A binder for this cupin type-2 domain-containing protein from bacteria has to contend with a surface of strands and loops, where nonpolar side chains lie among charged and polar groups. The chemical problem is to cover the greasy parts without stripping water from polar atoms and leaving them unpaired.

Target sequence: MFCFLEELGKTDLENGVVLKRLGSGSNLNAVHWDMNDGSVVPLHHHSQEQFGYVIQGALQIVLGEEKNLLKAGDSYFIPPGIPHEFLAVGQTEAIDVFSPLRSVHPDRK

Starting binder, a 71-residue miniprotein: QGYFAFNINTPEGREFYELYERYRPYEYLYLFNADYYEEQGMTADEAMEALIKDDPEMLAFLRRLQELQEQ

Here is the predicted structure of the unmutated complex.
Amino acid sequence: MFCFLEELGKTDLENGVVLKRLGSGSNLNAVHWDMNDGSVVPLHHHSQEQFGYVIQGALQIVLGEEKNLLKAGDSYFIPPGIPHEFLAVGQTEAIDVFSPLRSVHPDRK
Amino acid sequence: QGYFAFNINTPEGREFYELYERYRPYEYLYLFNADYYEEQGMTADEAMEALIKDDPEMLAFLRRLQELQEQ
Repeated sequence: MFCFLEELGKTDLENGVVLKRLGSGSNLNAVHWDMNDGSVVPLHHHSQEQFGYVIQGALQIVLGEEKNLLKAGDSYFIPPGIPHEFLAVGQTEAIDVFSPLRSVHPDRK
Repeated sequence: QGYFAFNINTPEGREFYELYERYRPYEYLYLFNADYYEEQGMTADEAMEALIKDDPEMLAFLRRLQELQEQ
């Protein structure tokens, strides 16, 4: 199966954060994030492991008790249950991969 | 499980982030001690309320977060 970013539907989480669902298999799924400068996805946790990769821009990431700034080309690995938070520094794009499958929904209708 | 987001470049987003920065240490305390609260028979919400108990502004913020996460 192939996914073409420009053909995918957008899910607007408001406040400058847009999600596209890249694909889903039996054991993992992936999402694409497009974030305006200053957008925050607040601290949260989930049972799924998460791999992420910054395509463009930068992300300040809180992971557990650590904080780092990741730029294009950098990656992060989030173990099950570890709290994490994202702040976009500049216009930012990233992908996240979850295993097992994680359904990502908007926070409000 | 729902996501919510805010933006620190708006007046509302900046206010929210400032409150959230005060809230985050309580959330860490809960998460690192979750087994203890479960053994006490407490829900996550009850545990957070107990941790914050002496800070009315943060209790109000907790309820605001709970409403956002219910979607």

All structures and binding effects here were computed by a predictive model, not measured. A script chose the edits and made each mutant from the incumbent, the best design up to that point. The first incumbent was the starting binder, which the model could not place on the target with confidence.

## Mutant 1: Y17→P

Y17→P, in the binder's first helix, ranked worse than the incumbent. Neither version had a reliable pose, so no contact could be blamed. Proline lacks the backbone NH that a helix uses for hydrogen bonding, and it may have disturbed the fold.

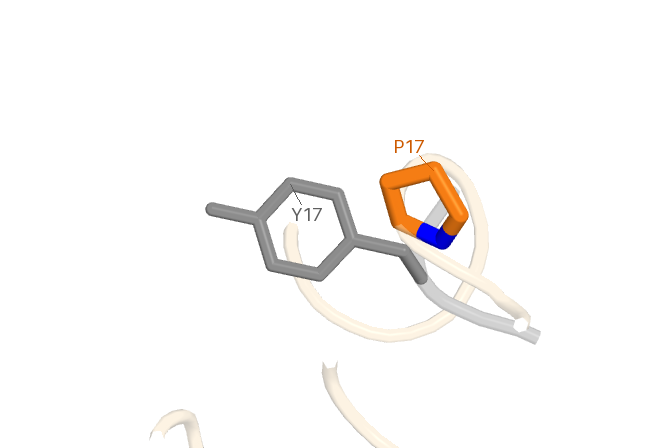
Y17→P with the old binder laid onto the new pose and no target residue in range; close-ups show the old side chain in gray, the new in orange and target residues in blue. Dashes in these pictures mark polar contacts in a single prediction; some don't hold up in repeat predictions, and the text doesn't count them.

## Mutant 2: N7→D

The predicted effect of N7→D was negative. The edit turned a neutral amide in the binder's N-terminal loop into a carboxylate of similar size, removing a hydrogen-bond donor. The placement stayed too uncertain to show whether that mattered.

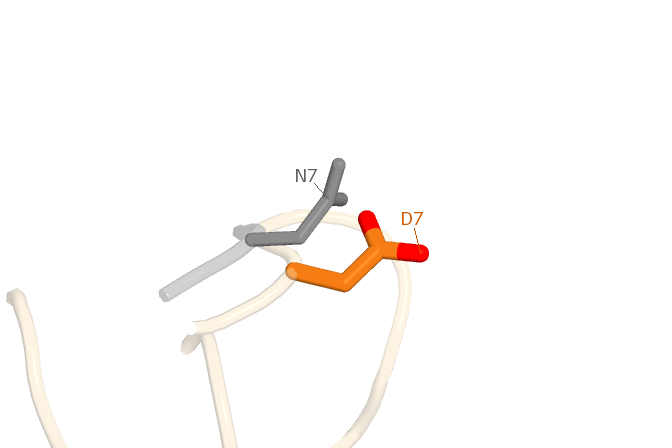
N7→D, with the old binder overlaid on the new pose and no target residue near enough to draw.

## Mutant 3: F6→D

F6→D was expected to hurt binding. A charged group, which is costly to bury, replaced an aromatic ring in the same loop, but there was no dependable interface to inspect before or after.

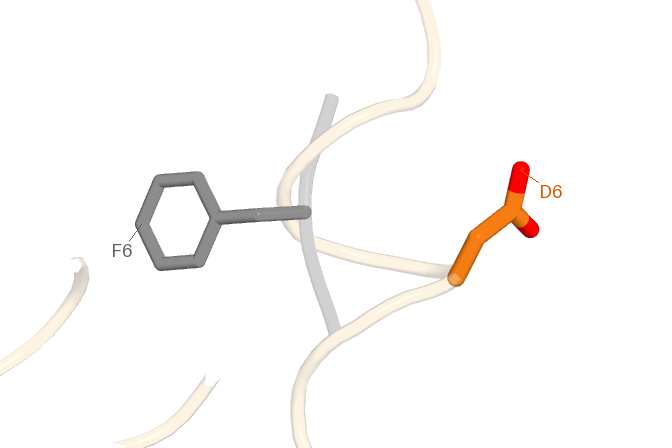
F6→D, with the old binder superposed on the new pose and no target residue in range.

## Mutant 4: Y3→L/A5→R

Y3→L/A5→R ranked below the incumbent. The loop lost an aromatic ring and gained a long, positive side chain. The pose remained unresolved, and the two effects could not be separated.

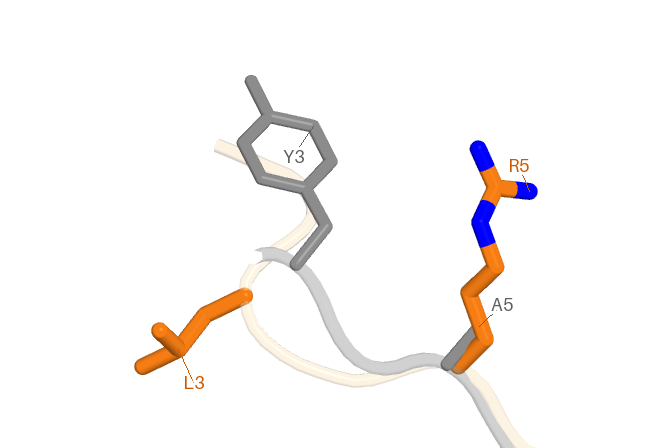
Y3→L/A5→R, with the old binder laid onto the new pose and no target residue close enough to show.

## Mutant 5: Y3→D/I8→V

Y3→D/I8→V was predicted to weaken binding. One loop edit added a negative charge and the other trimmed a nonpolar side chain by a carbon. No trustworthy contacts were available to explain the drop.

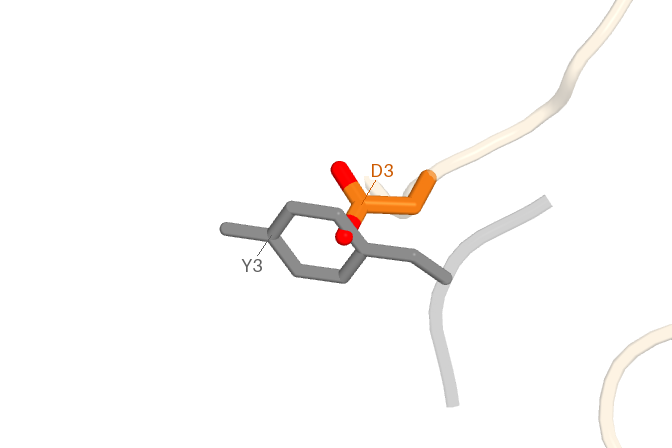
The Y3→D edit, with the old binder overlaid on the new pose and no target residue within range.

## Mutant 6: Y3→W/N7→S

For Y3→W/N7→S, the predicted effect was negative. Enlarging the ring at binder position 3 while shortening the polar side chain at 7 left the docking unsettled, and either edit could have been responsible.

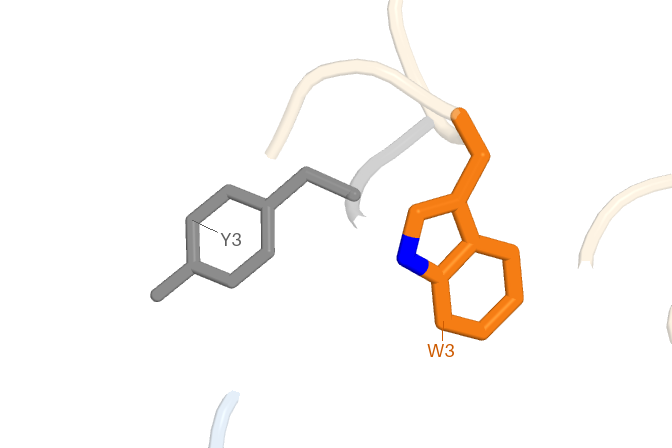
The Y3→W edit, with the old binder superposed on the new pose and no target residue drawn.

## Mutant 7: A5→S

A5→S ranked worse. It added only a hydroxyl to a small loop residue, making it more polar. Without a credible pose, the cause could not be traced.

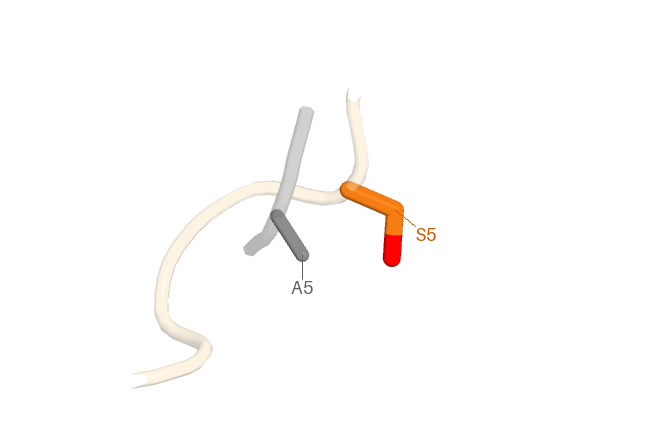
A5→S, with the old binder laid onto the new pose and no target residue near enough to appear.

## Mutant 8: F6→L

F6→L was expected to hurt, and the binder still found no definite place on the target. Since leucine and aspartate both fared worse than phenylalanine in this loop position, its size or flat ring may have mattered beyond simple hydrophobicity.

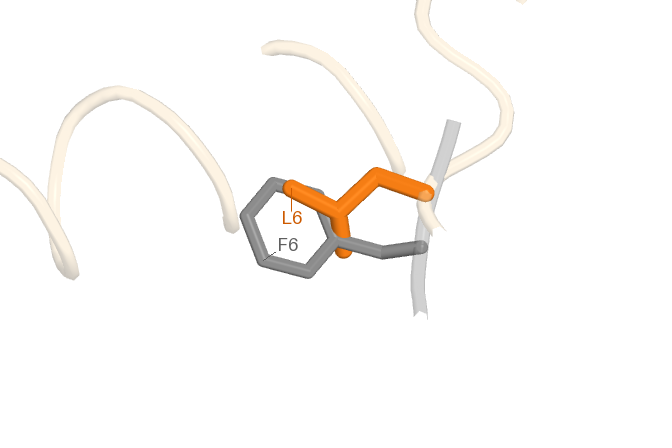
F6→L, with the old binder overlaid on the new pose and no target residue in range.

## Mutant 9: Y28→V

The model ranked Y28→V below the incumbent. Valine offers less packing surface than tyrosine and is a poor helix former, either of which could count in the first helix. The uncertain pose could not distinguish these explanations.

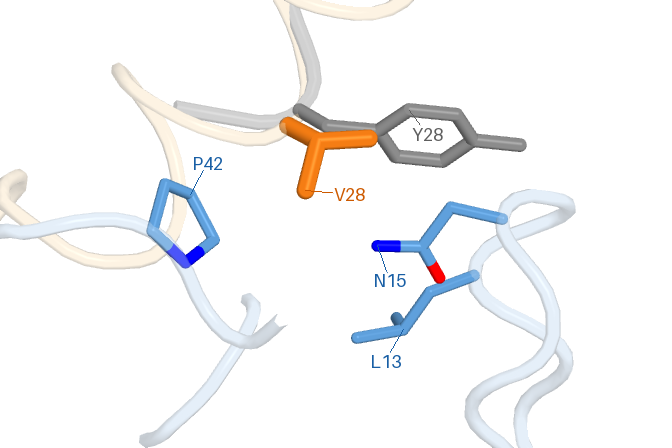
Y28→V, with the old binder laid onto the new pose, beside target L13, N15 and P42.

## Mutant 10: Y3→D/E27→W

Y3→D/E27→W left the ranking about the same, and the starting binder remained the incumbent. An acid replaced a ring in the loop, and a ring replaced an acid in the first helix. With no reliable pose, both edits might have been neutral, or their effects might have cancelled.

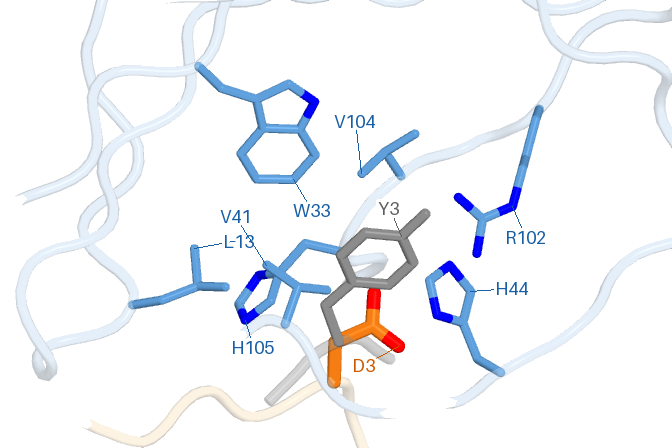
The Y3→D edit with target L13, W33, V41, H44, R102, V104 and H105.

## Mutant 11: Y3→S

The predicted effect of Y3→S was essentially neutral, and it was not kept. Removing this ring cost little in a binder that had no settled pose, which said little about its value in a docked one.

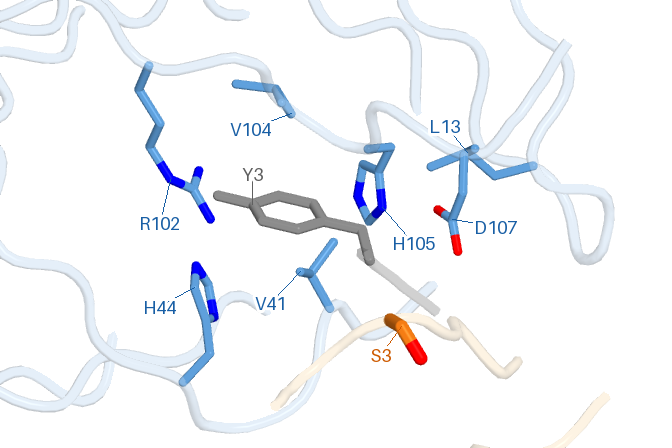
Y3→S with target L13, V41, H44, R102, V104 and H105 among the residues drawn.

## Mutant 12: E27→Y/I52→S

E27→Y/I52→S was predicted to strengthen binding and became the incumbent. A defined pose emerged. Binder Y27, in the first helix, lay against target L43 and H44 and hydrogen-bonded to both the backbone and side chain of H45. Tyrosine suits such a loop because its ring covers nonpolar surface while its hydroxyl pairs with polar atoms.

Binder S52, in the second helix, made no lasting contact with the target. Y27 was therefore the more obvious contributor, but neither edit was tested alone, and S52 could have acted through the fold. Both were carried forward.

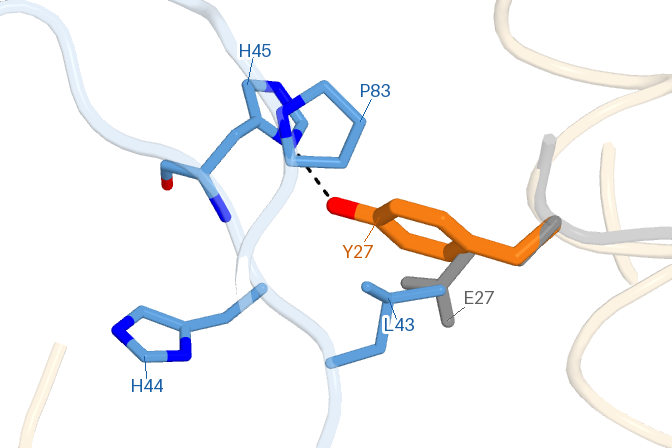
The E27→Y edit with target L43, H44, H45 and P83.

## Mutant 13: E38→D

E38→D ranked far better and was carried forward. This position in the binder's first helix had no persistent target contact as either acid, yet the interface shifted. Binder L31 gained packing against target L43, and binder Y28 against target E65. Binder Y27 lost its contact with H44 and its hydrogen bonds to H45, while binder R24 came near the similarly charged target K67.

The shorter side chain may have altered how the helix sat, but these mixed changes did not explain so large a gain. They did show that Y27's hydrogen bonds were not required for a better rank.

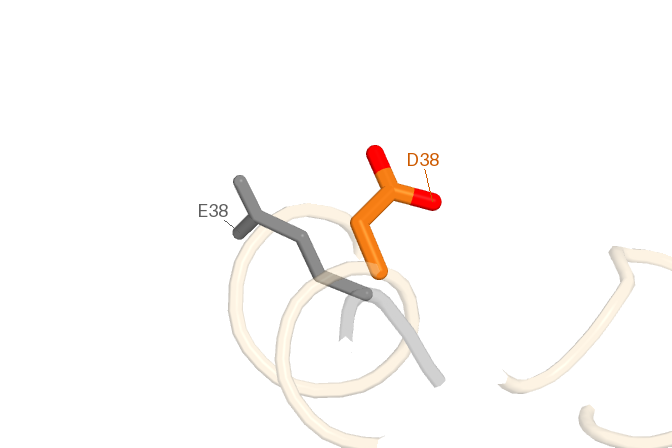
E38→D, with no target residue close enough to draw.

## Mutant 14: N7→K

N7→K was expected to hurt binding. In the incumbent, binder N7 hydrogen-bonded to the backbone of target D37 and to S39, and rested against G38. Lysine gave up all of this and touched target N15 instead, while binder Y28 lost its packing on target E65. A long, flexible amine was apparently a poor substitute for a compact amide that can both donate and accept hydrogen bonds.

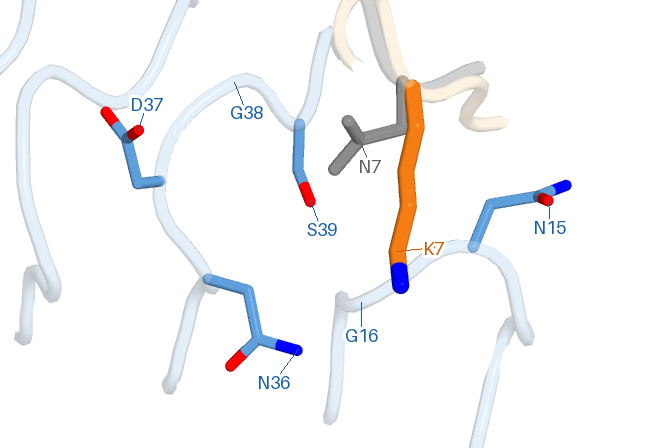
N7→K with target N15, G16, N36, D37, G38 and S39.

## Mutant 15: R24→K

The predicted effect of R24→K was positive, making this the new incumbent. From the first helix, arginine had packed against target L43 and V62 and formed a salt bridge with E85, but it also lay close to the positive K67. Lysine kept the L43 contact and the salt bridge while leaving both V62 and K67. The likely inference was that relief from repulsion outweighed the lost packing.

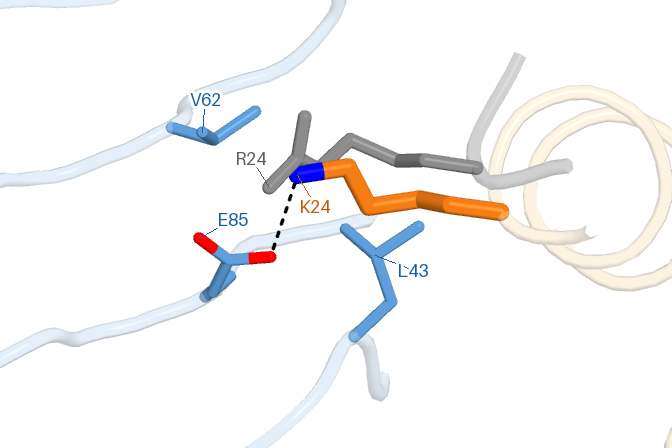
R24→K with target L43, V62 and E85.

## Mutant 16: F4→D

F4→D ranked far worse than the incumbent. Binder F4, in the N-terminal loop, had rested on target P42, and with aspartate the model could no longer place the binder confidently. Aromatic rings pack well against proline, whereas a carboxylate prefers water. The result suggested that this contact helped anchor the complex, although the added charge may also have contributed.

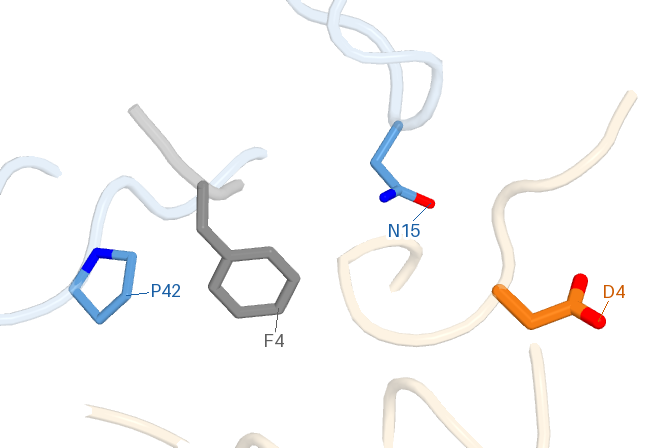
F4→D, with the mutant laid onto the earlier design's pose, beside target N15 and P42.

## Mutant 17: G2→A/L31→F

G2→A/L31→F was predicted to weaken binding greatly. Binder G2 had only grazed target H105, and alanine held no contact. Binder L31, in the first helix, had nestled among target L43, H44, H45 and P83, with its backbone hydrogen-bonded to H45. Phenylalanine retained none of this.

Elsewhere, binder Y27 gained a hydrogen bond to the L43 backbone, and binder Y28 left target G64 for H44 and H45. Binder Y3 lost target W33, and binder F32 lost target P83. A ring too bulky for leucine's niche could explain this rearrangement, but G2→A also restricted the loop's flexibility, so the blame could not be assigned.

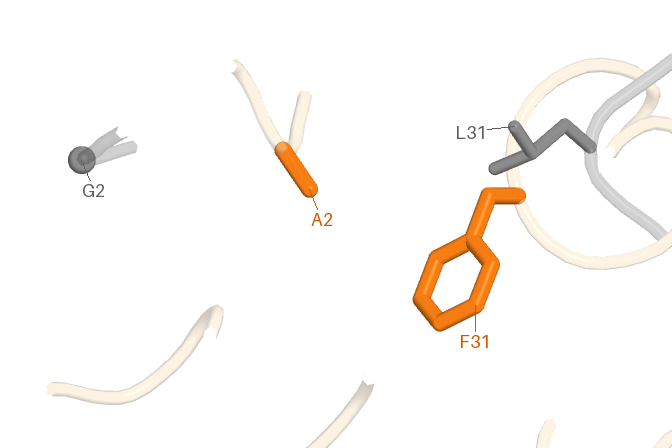
G2→A/L31→F, with the old binder laid onto the new pose and no target residue in range.

## Mutant 18: N7→Q

N7→Q ranked worse. Glutamine preserved the hydrogen bonds to the target D37 backbone and S39, kept the packing on G38 and added a contact with N15. The contacts thus did not account for the decline. The extra methylene may have made the same bonds harder to hold, which would fit a preference for asparagine's particular length and chemistry.

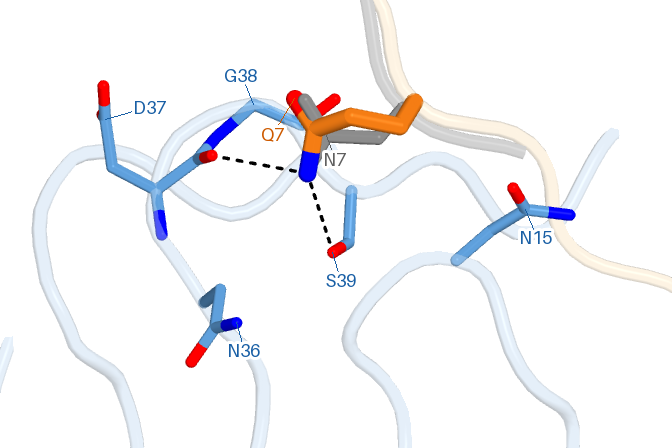
N7→Q with target N15, N36, D37, G38 and S39.

## Mutant 19: Q69→R

For Q69→R, the predicted effect was negative. Binder Q69, in the third helix, had hydrogen-bonded to the backbone at target P42 and L43. Arginine instead packed against and hydrogen-bonded to H44, with its charge close to target R102. Losing the backbone bonds and approaching another positive group probably cost more than the new contact returned.

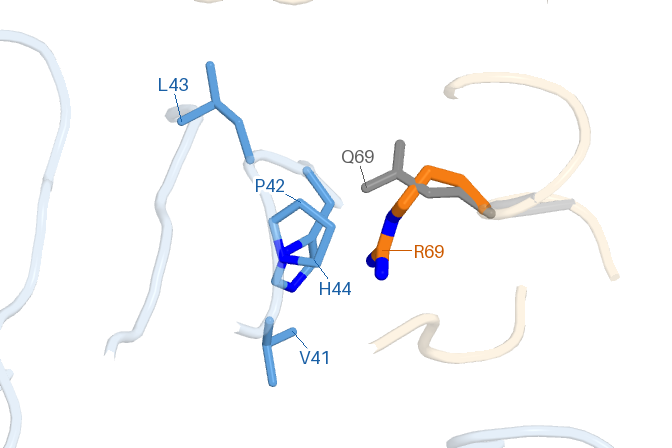
Q69→R with target V41, P42, L43 and H44.

## What this target wants from a binder

The best design was mutant 15, carrying R24→K/E27→Y/E38→D/I52→S. It ranked far better than the start and had a confidently predicted interface.

Final sequence: QGYFAFNINTPEGREFYELYERYKPYYYLYLFNADYYDEQGMTADEAMEALSKDDPEMLAFLRRLQELQEQ

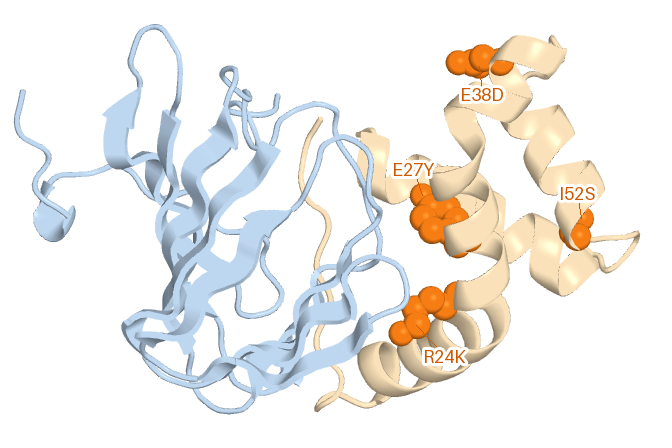
The final complex, with the target in pale blue, the binder in pale orange and side chains that differ from the start as orange spheres.

The predictions favored a binder that followed a target strand with its N-terminal loop and covered the neighboring loops with a helix. In the loop, binder F6 and I8 paired backbone to backbone with target V40 and G38. Short amides suited the polar end, with binder N7 bonding to D37 and S39, and binder N9 to D37. Aromatic rings suited the other end: binder F4 and F6 covered target P42, while binder Y3 lay among W33, V41, H44, R102 and V104.

Target P42, L43 and P83 drew mostly nonpolar partners. Binder Y20 and L65 met P42, binder Y27, Y28 and L31 gathered around L43, and binder Y28, L31 and F32 covered P83. Polar groups completed the fit, with binder Y20 and K24 engaging target E85 and the neutral Q69 pairing with exposed backbone. Several of these positions were never varied, so their roles rested on the modelled structure alone. Away from the interface, aspartate was strongly favored over glutamate at binder position 38, while S52 was never isolated.

The predictions argued against an acid in place of binder F4 or F6, a longer or charged replacement for N7, and arginine at 24 or 69, where it approached target K67 or R102. More tentatively, they discouraged extra bulk at 31. Overall they favored rings on the nonpolar patches, compact amides beside the target's backbone, and a positive charge that reached E85 while staying clear of its own kind.